Designing a minibinder against HpaR

An arginine on one of the target's helices offers a binder three things at once: a positive charge, a long hydrocarbon stem and a backbone available for hydrogen bonding. It belongs to HpaR, the bacterial regulator of the homoprotocatechuate degradation operon, in a site that mixes several arginines with loops bearing leucine.

Target sequence: MRQFDRSLPMALLKAREAVMRKFTPHLREHGLSAQQWRVLRALVESGTLDATEIAERCALLMPSLSRIVQNLEKRGLIVRVAKRADLRRSLVSLTPQGTALFEKIAPQSEERYRYITEKFGYGKLELLYELLDELVEKLEDDSTA

Starting binder, 69 residues: MKKNLTKEEIELILEKADLLMDALEAAMRDEERKYKKDGSVTKEEFERFAADMEFNGSILDFLIEELNQ

A model of the two together, with the target as the first chain:
Amino acid sequence: MRQFDRSLPMALLKAREAVMRKFTPHLREHGLSAQQWRVLRALVESGTLDATEIAERCALLMPSLSRIVQNLEKRGLIVRVAKRADLRRSLVSLTPQGTALFEKIAPQSEERYRYITEKFGYGKLELLYELLDELVEKLEDDSTA
Amino acid sequence: MKKNLTKEEIELILEKADLLMDALEAAMRDEERKYKKDGSVTKEEFERFAADMEFNGSILDFLIEELNQ
Repeated sequence: MRQFDRSLPMALLKAREAVMRKFTPHLREHGLSAQQWRVLRALVESGTLDATEIAERCALLMPSLSRIVQNLEKRGLIVRVAKRADLRRSLVSLTPQGTALFEKIAPQSEERYRYITEKFGYGKLELLYELLDELVEKLEDDSTA
Repeated sequence: MKKNLTKEEIELILEKADLLMDALEAAMRDEERKYKKDGSVTKEEFERFAADMEFNGSILDFLIEELNQ
């Protein structure tokens, strides 16, 4: 019989919360949520994206992305390059202010990741990534083993 | 009535707001699955649910912006 603390969903929840506590405080110092940060990162990596591409890359549904785009645009961090009534067809890119904010925050995020890597262990972290990827793959595979 | 939130209390509220955004997204994905894959939720029901989640998300965006100033 499985003890309470040997629940896989609970273990994953606790691990996720611990990681997020390390990666989100510096974002909030700049008025950013984790979701908003994911959008800024996607735009830095790819330049200009349409809204559907952003949603897919950031694992966000369109209602959430619409809210985030409105927020970031109001703050001057992104711009819709070809403004359209239908957000799904709009092209989005960073403004110079958005790029500058990303460049200010990115080193802090890298330091938090380095801290976790050093504290937990590089080898254990790499194994954890592999195990998590495999777990997701196995649970999403509809074919029989 | 006067607000007497400490800096520590504000930081906790904002931490929970950020975590709640992830929970709202997860709830919306589960509802989308019910609509698209198992059919137990209609398109209209999903869109209404998603609109509620978007509104809640806007409140959380506001809290993160306002309480850090």

All structures and outcomes here are computed predictions that no experiment has confirmed.

The binder meets the target with two helices. Helix 1 runs from the target's Arg28 toward its loop at Ala59 to Leu61, and helix 2 lies along the target's Arg67 and its loop at Gly31 to Ser33. Each design is made from the running best and compared with it. Substituted residues always belong to the binder, and the partners they touch belong to the target.

Design 1. The substitutions are Asp18 to Glu, Met28 to Leu and Asp61 to Tyr. Asp18 touches the target's Thr24, forms a salt bridge with Arg28 and hydrogen-bonds to the Ala34 backbone. Met28 rests against Pro63, while Asp61 pairs with Arg67 and hydrogen-bonds to Gln36. The combination is predicted to be very harmful, and no reliable binding arrangement emerges. Disturbing both aspartates may be responsible, but the effects cannot be separated.

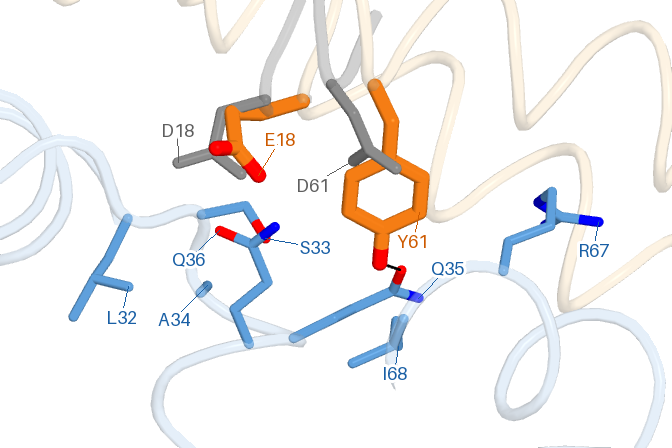
Asp61 to Tyr and Asp18 to Glu near the target's Ala34, Gln36 and Arg67, with old side chains gray, new ones orange and target residues blue. The close-ups each come from a single predicted structure, whose polar contacts are dashed; the text goes by what most predictions agree on, which may be fewer bonds.

Design 2. Glu25 changes to Asp, Arg29 to His and Gly57 to Ile. Glu25 lies against the target's Leu60 and hydrogen-bonds to Ser64 and the Leu61 backbone. Arg29 touches Leu61 and bonds to the Ala59 backbone, and Gly57 grazes Arg67. Together they are predicted to be very harmful, leaving the binder's position uncertain. Asp and His may be too short to reach the loop, or Ile may crowd Arg67.

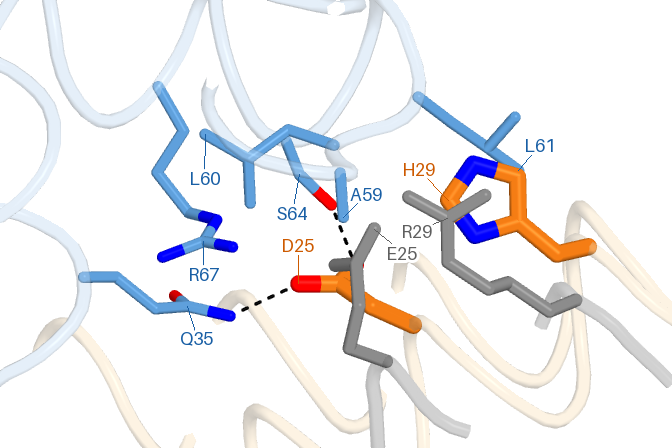
Glu25 to Asp and Arg29 to His beside the target's Ala59, Leu60, Leu61 and Ser64.

Design 3. Glu25 to His alone replaces the side chain linking the target's Leu61 backbone and Ser64. This is predicted to be very harmful, with no convincing complex. A carboxylate can accept hydrogen bonds through both oxygens, an arrangement that a histidine ring probably cannot reproduce here.

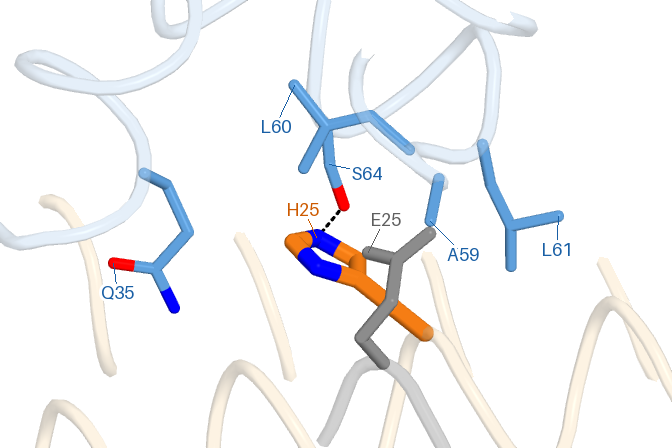
Glu25 to His with the target's Leu60, Leu61 and Ser64.

Design 4. Arg29 to Ile alters the residue that touches the target's Leu61 and bonds to the Ala59 backbone. The substitution is predicted to be harmful, and the binder cannot be placed reliably. Ile could suit a neighboring leucine, but its side chain donates no hydrogen bond, which suggests that arginine's reach and polar tip matter.

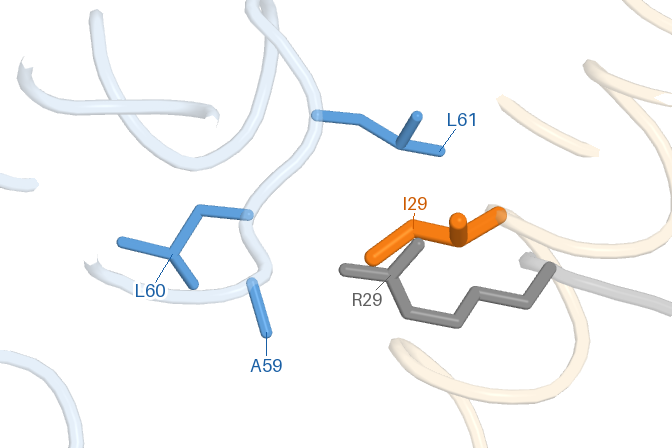
Arg29 to Ile beside the target's Ala59, Leu60 and Leu61.

Design 5. Glu15 to Asp and Asp18 to Asn accompany Glu25 to His. Glu15 brushes the target's Arg21 and Arg28, Asp18 links Arg28 and Ala34, and Glu25 holds Leu61 and Ser64. The set is predicted to be very harmful and yields no dependable structure of the complex. His25 alone does comparable damage, so little can be learned about the other two.

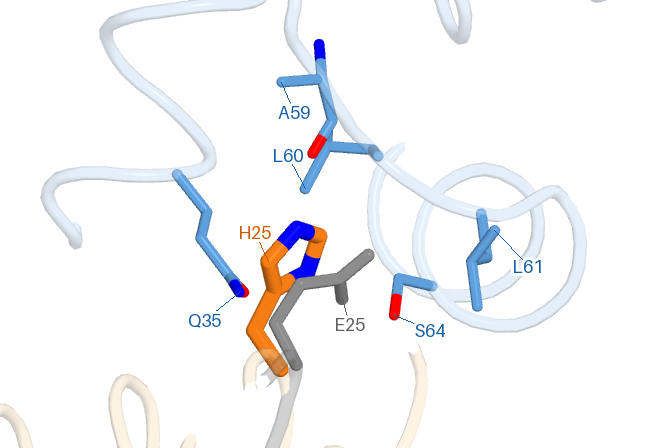
Glu25 to His, laid onto the earlier design's pose, near the target's Leu60, Leu61 and Ser64.

Design 6. Glu54, which lies against the target's Arg67, becomes Asp. Although the charge stays, the change is predicted to be harmful, and the binding arrangement becomes uncertain. The shorter side chain may cover less of Arg67, and Asp is also a poorer helix former.

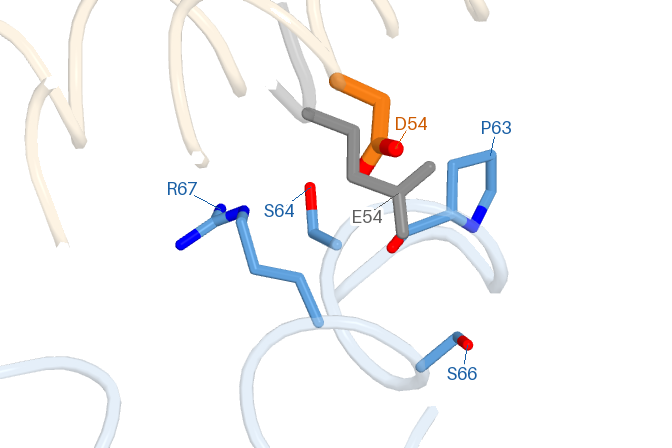
Glu54 to Asp near the target's Pro63, Ser64 and Arg67.

Design 7. The substitutions are Leu14 to Ile, Ser58 to Leu and Glu65 to Ile. Leu14 contacts the target's Arg28, Ser58 skims Arg67, and Glu65 bonds to Asn71 and pairs with Arg75. This design is predicted to be very harmful, with no trustworthy placement. Added bulk at 58 or branching near the backbone at 14 and 65 might fit poorly, but no single cause is established.

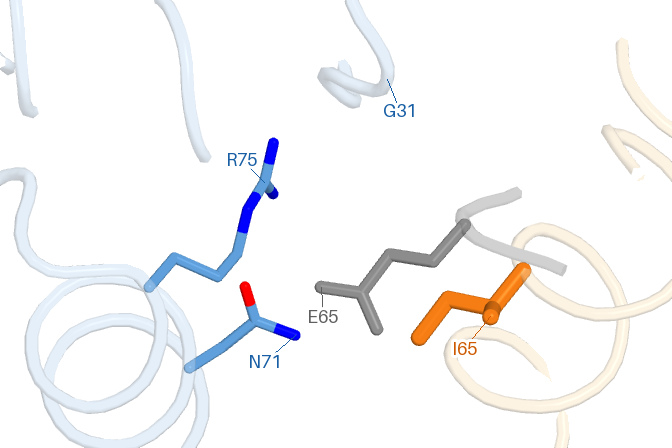
Glu65 to Ile with the target's Gly31, Asn71 and Arg75.

Design 8. Leu19 becomes Phe, Asp22 becomes Tyr and Asn68 becomes Phe. Leu19 grazes the target's Arg16, Asp22 forms a salt bridge with it, and Asn68 bonds to the Arg28 backbone. The trio is predicted to be harmless but brings no gain, so it is not kept. Phe19 now meets the target's Glu17, Tyr22 lies against Arg16, and Phe68 covers Arg28 and Glu29. Contact from the rings may offset the lost polar bonds.

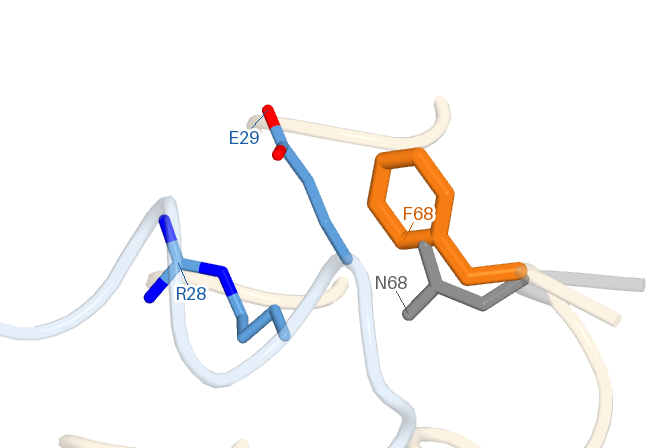
Asn68 to Phe beside the target's Arg28 and Glu29.

Design 9. Glu65 to Tyr replaces the partner of the target's Asn71 and Arg75. The substitution is predicted to be helpful, and this design becomes the running best. Tyr65 lies against Arg75 without the former bonds, and elsewhere the binder's Glu11 gains a salt bridge with the target's Arg28. An aromatic face suits arginine's flat, charged end, which may explain the gain, though the new bridge could contribute.

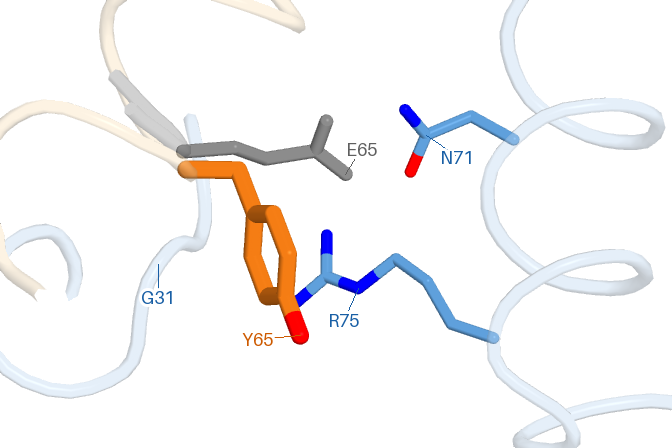
Glu65 to Tyr near the target's Gly31, Asn71 and Arg75.

Design 10. Met21 changes to Ile, Phe46 to Tyr and Gly57 to Ala. Met21 touches the target's Ser33 and Gln35, bonding to the latter through its own backbone. Phe46 has no consistent partner, and Gly57 grazes Arg67. The combination is predicted to be helpful, and all three carry forward with Tyr65. Ile21 still touches Gln35, Tyr46 brushes Leu61 and Pro63, and Ala57 rests against Arg67. The binder's Glu54 gains a bond to the Arg67 backbone, while its Met28 leaves Pro63 and its Asp61 loses the bond to Gln36. Alanine may steady the helix and fill a small gap, but the credit belongs to the set.

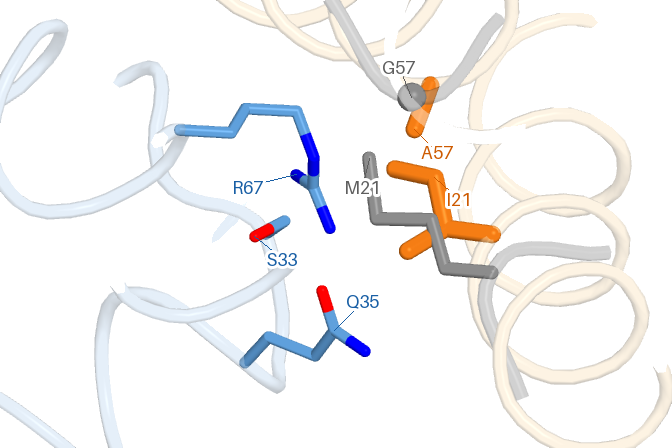
Met21 to Ile and Gly57 to Ala with the target's Ser33, Gln35 and Arg67.

Design 11. The substitutions are Lys2 to Leu, Asp18 to Gln and Arg29 to Phe. Lys2 sits in a loop without a regular target partner. Asp18 engages the target's Arg28, Ser33 and Ala34, and Arg29 holds Ala59 and Leu61. Collectively these are predicted to be very harmful, and no credible complex results. Losing the charge at 18 or the hydrogen-bond donor at 29 could account for this.

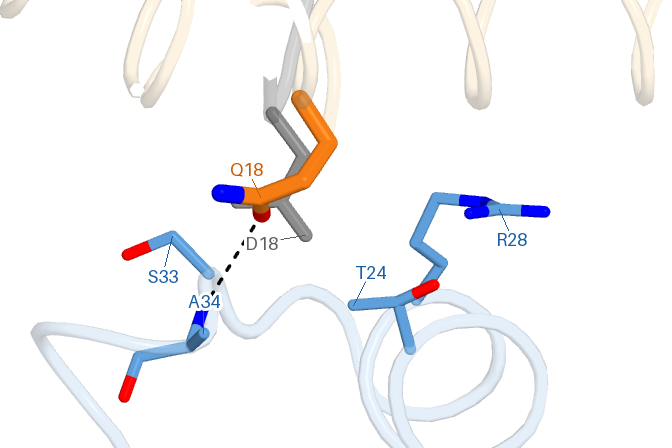
Asp18 to Gln among the target's Thr24, Arg28, Ser33 and Ala34.

Design 12. Glu15 and Ile21 each become Tyr, and Asp61 becomes Gln. In the running best, Glu15 pairs with the target's Arg21, Ile21 touches Gln35, and Asp61 pairs with Arg67. The result is predicted to be very harmful, with the binder's placement unresolved. Neither salt bridge can survive, and a ring at 21 may crowd Gln35.

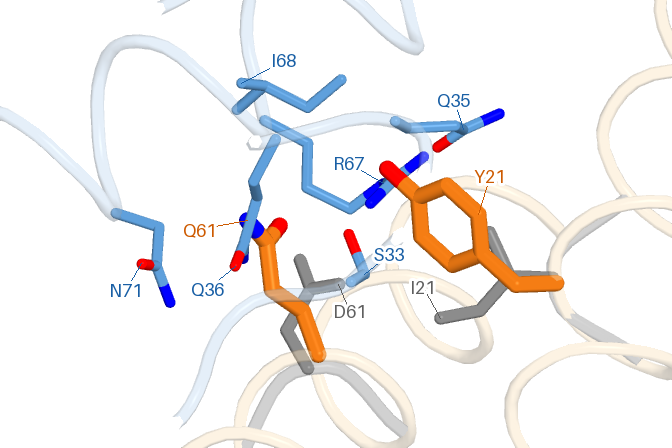
Asp61 to Gln and Ile21 to Tyr, laid onto the earlier design's pose, near the target's Ser33, Gln35 and Arg67.

Design 13. Asp18 changes to Asn, Ile21 back to Met and Glu54 to Ser. Asp18 pairs with the target's Arg28, Ile21 contacts Gln35, and Glu54 holds Arg67 by a salt bridge and a backbone hydrogen bond. These substitutions are predicted to be very harmful and give no reliable complex. Met21 is accommodated in earlier designs, so suspicion falls more on the neutral Asn18 and the short Ser54.

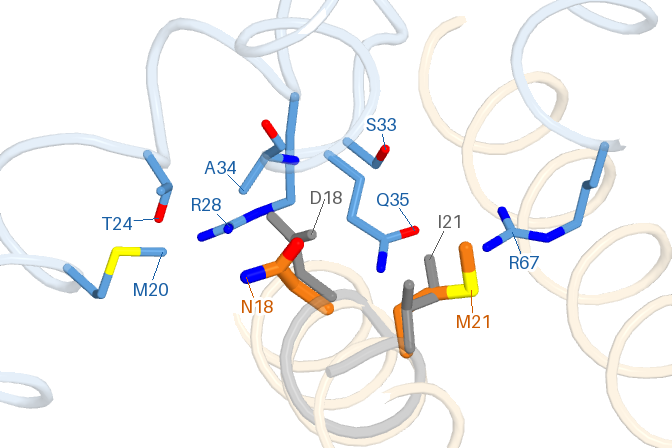
Asp18 to Asn and Ile21 to Met, laid onto the earlier design's pose, near the target's Arg28, Ala34 and Gln35.

Design 14. Glu15 to Asp shortens the side chain paired with the target's Arg21. It is predicted to be harmful. Asp15 pairs with Arg28 instead, while the binder's Asp18 loses close contact with Arg28 and Ser33 and its Glu54 shifts toward Pro63 and Ser64. The shorter acid may unsettle the fit around Asp18.

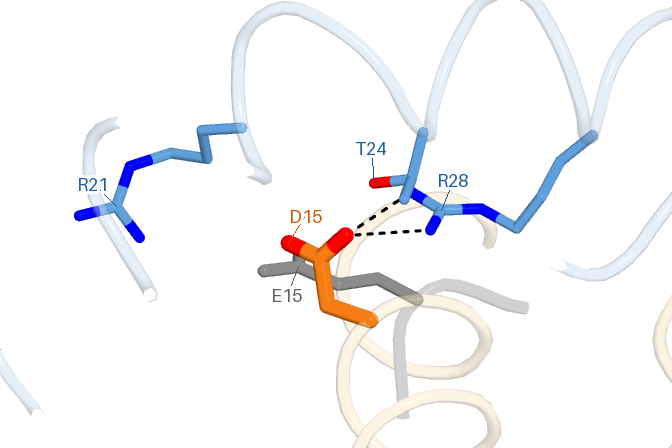
Glu15 to Asp with the target's Arg21, Thr24 and Arg28.

Design 15. Asp18 becomes Glu, Arg29 becomes Ala and Ala50 becomes Tyr. Asp18 links the target's Arg28 and Ala34, Arg29 holds Ala59 and Leu61, and Ala50 skims Pro63. The group is predicted to be very harmful, with no well-defined binding arrangement. Losing Arg29 is a likely contributor, given design 4, so the result cannot show whether Glu18 alone would be tolerated.

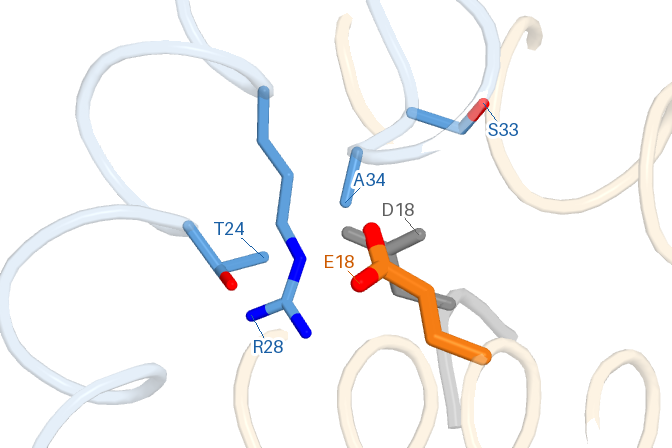
Asp18 to Glu near the target's Thr24, Arg28, Ser33 and Ala34.

Design 16. Asn68 to Ala removes a side chain that hydrogen-bonds to the target's Arg28 backbone. This is predicted to be harmless, and the running best stays unchanged. Ala68 only brushes the target from Arg28 to Gly31. With Phe also tolerated in design 8, that hydrogen bond appears dispensable.

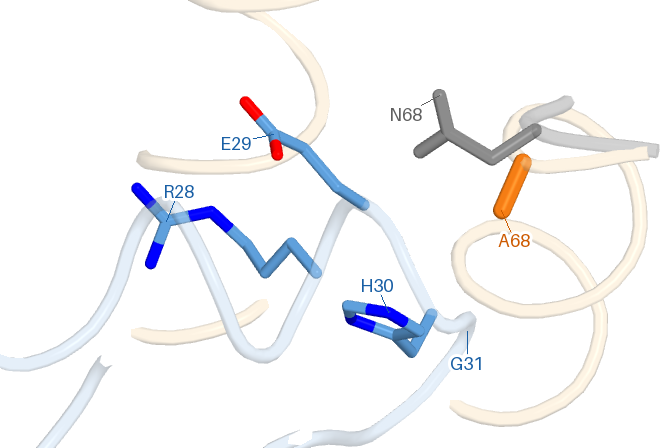
Asn68 to Ala beside the target's Arg28, Glu29, His30 and Gly31.

Design 17. Glu54 to Trp replaces a residue that has both a salt bridge and a backbone hydrogen bond with the target's Arg67. The exchange is predicted to be harmless, though without benefit, and is not retained. Trp54 spreads across Pro63, Arg67 and Gln70. Since Asp fares poorly here in design 6, reach and surface coverage may matter more than charge.

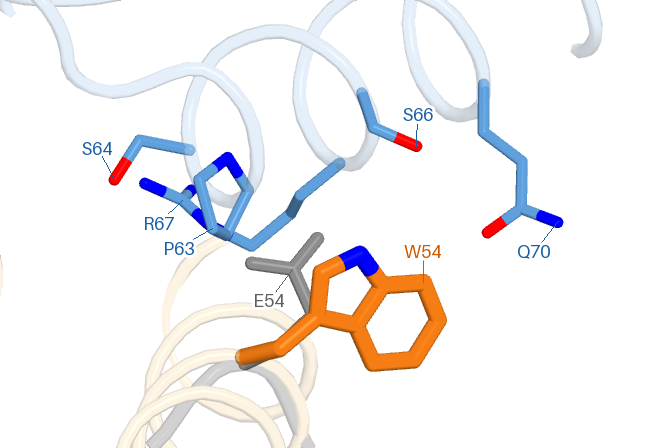
Glu54 to Trp near the target's Pro63, Arg67 and Gln70.

Design 18. The substitutions are Leu14 to Ala, Ser58 to Gly and Phe62 to Asn. Leu14 now only grazes the target's Arg28, Ser58 touches Arg67, and Phe62 has no lasting target contact. Together they are predicted to be helpful, giving a new running best. Ala14 sits against Arg28, Gly58 skims Arg67 and Asn62 brushes Asn71. The binder's Glu11, Glu15 and Met28 gain contact with the target's Pro25, Arg28 and Leu61, respectively, while Glu54 loses its bond to the Arg67 backbone. Smaller side chains may let the helices settle closer, although none is tested alone.

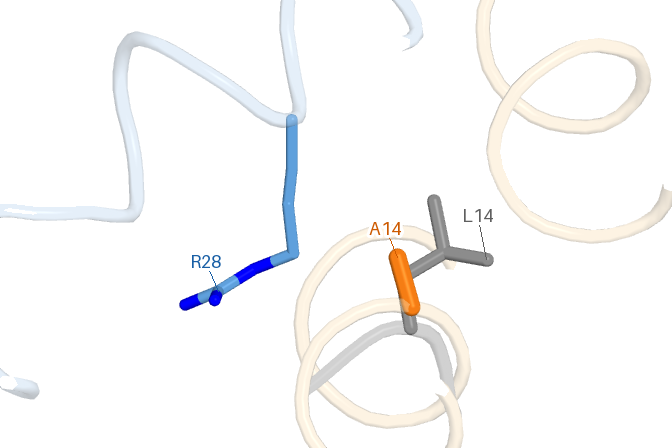
Leu14 to Ala beside the target's Arg28.

Design 18 is the best overall, with a confidently modelled interface and a large predicted improvement over the start. It carries Ala14, Ile21, Tyr46, Ala57, Gly58, Asn62 and Tyr65.

Final binder: MKKNLTKEEIELIAEKADLLIDALEAAMRDEERKYKKDGSVTKEEYERFAADMEFNAGILDNLIYELNQ

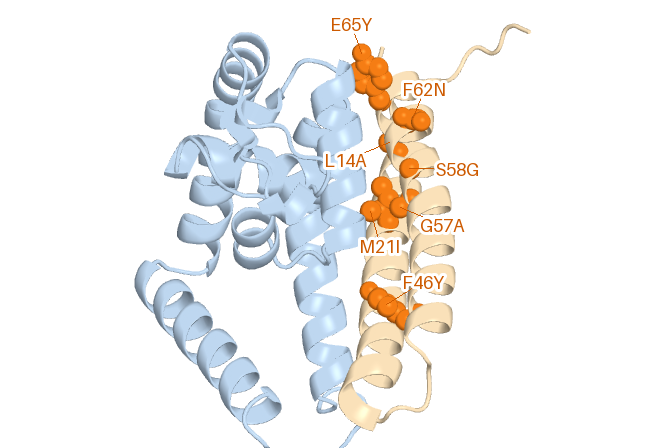
The whole final complex, with the target pale blue, the binder pale orange and side chains that differ from the start as orange spheres.

The predictions favor a binder that holds the target's Ala59 to Leu61 loop with long polar side chains. Glu25 accepts hydrogen bonds from the Leu61 backbone and Ser64, and Arg29 donates to the Ala59 backbone. They also favor keeping Asp18 at the target's Arg28 and Ala34, and Asp61 at its Arg67, although these aspartates are only ever replaced alongside other residues.

Around those anchors, the predictions favor Tyr65 against the target's Arg75, Glu over Asp at binder position 15, and a far-reaching side chain, Glu or Trp, at 54. Small residues at 14, 57 and 58 and Ile at 21 belong to favorable combinations. The binder's Ile64 contacts the target's Gly31 to Ser33 loop but is untested, and position 68 is permissive. The changes to avoid are shortening the acids at 15 and 54, replacing the carboxylate at 25 and giving up the long hydrogen-bond donor at 29.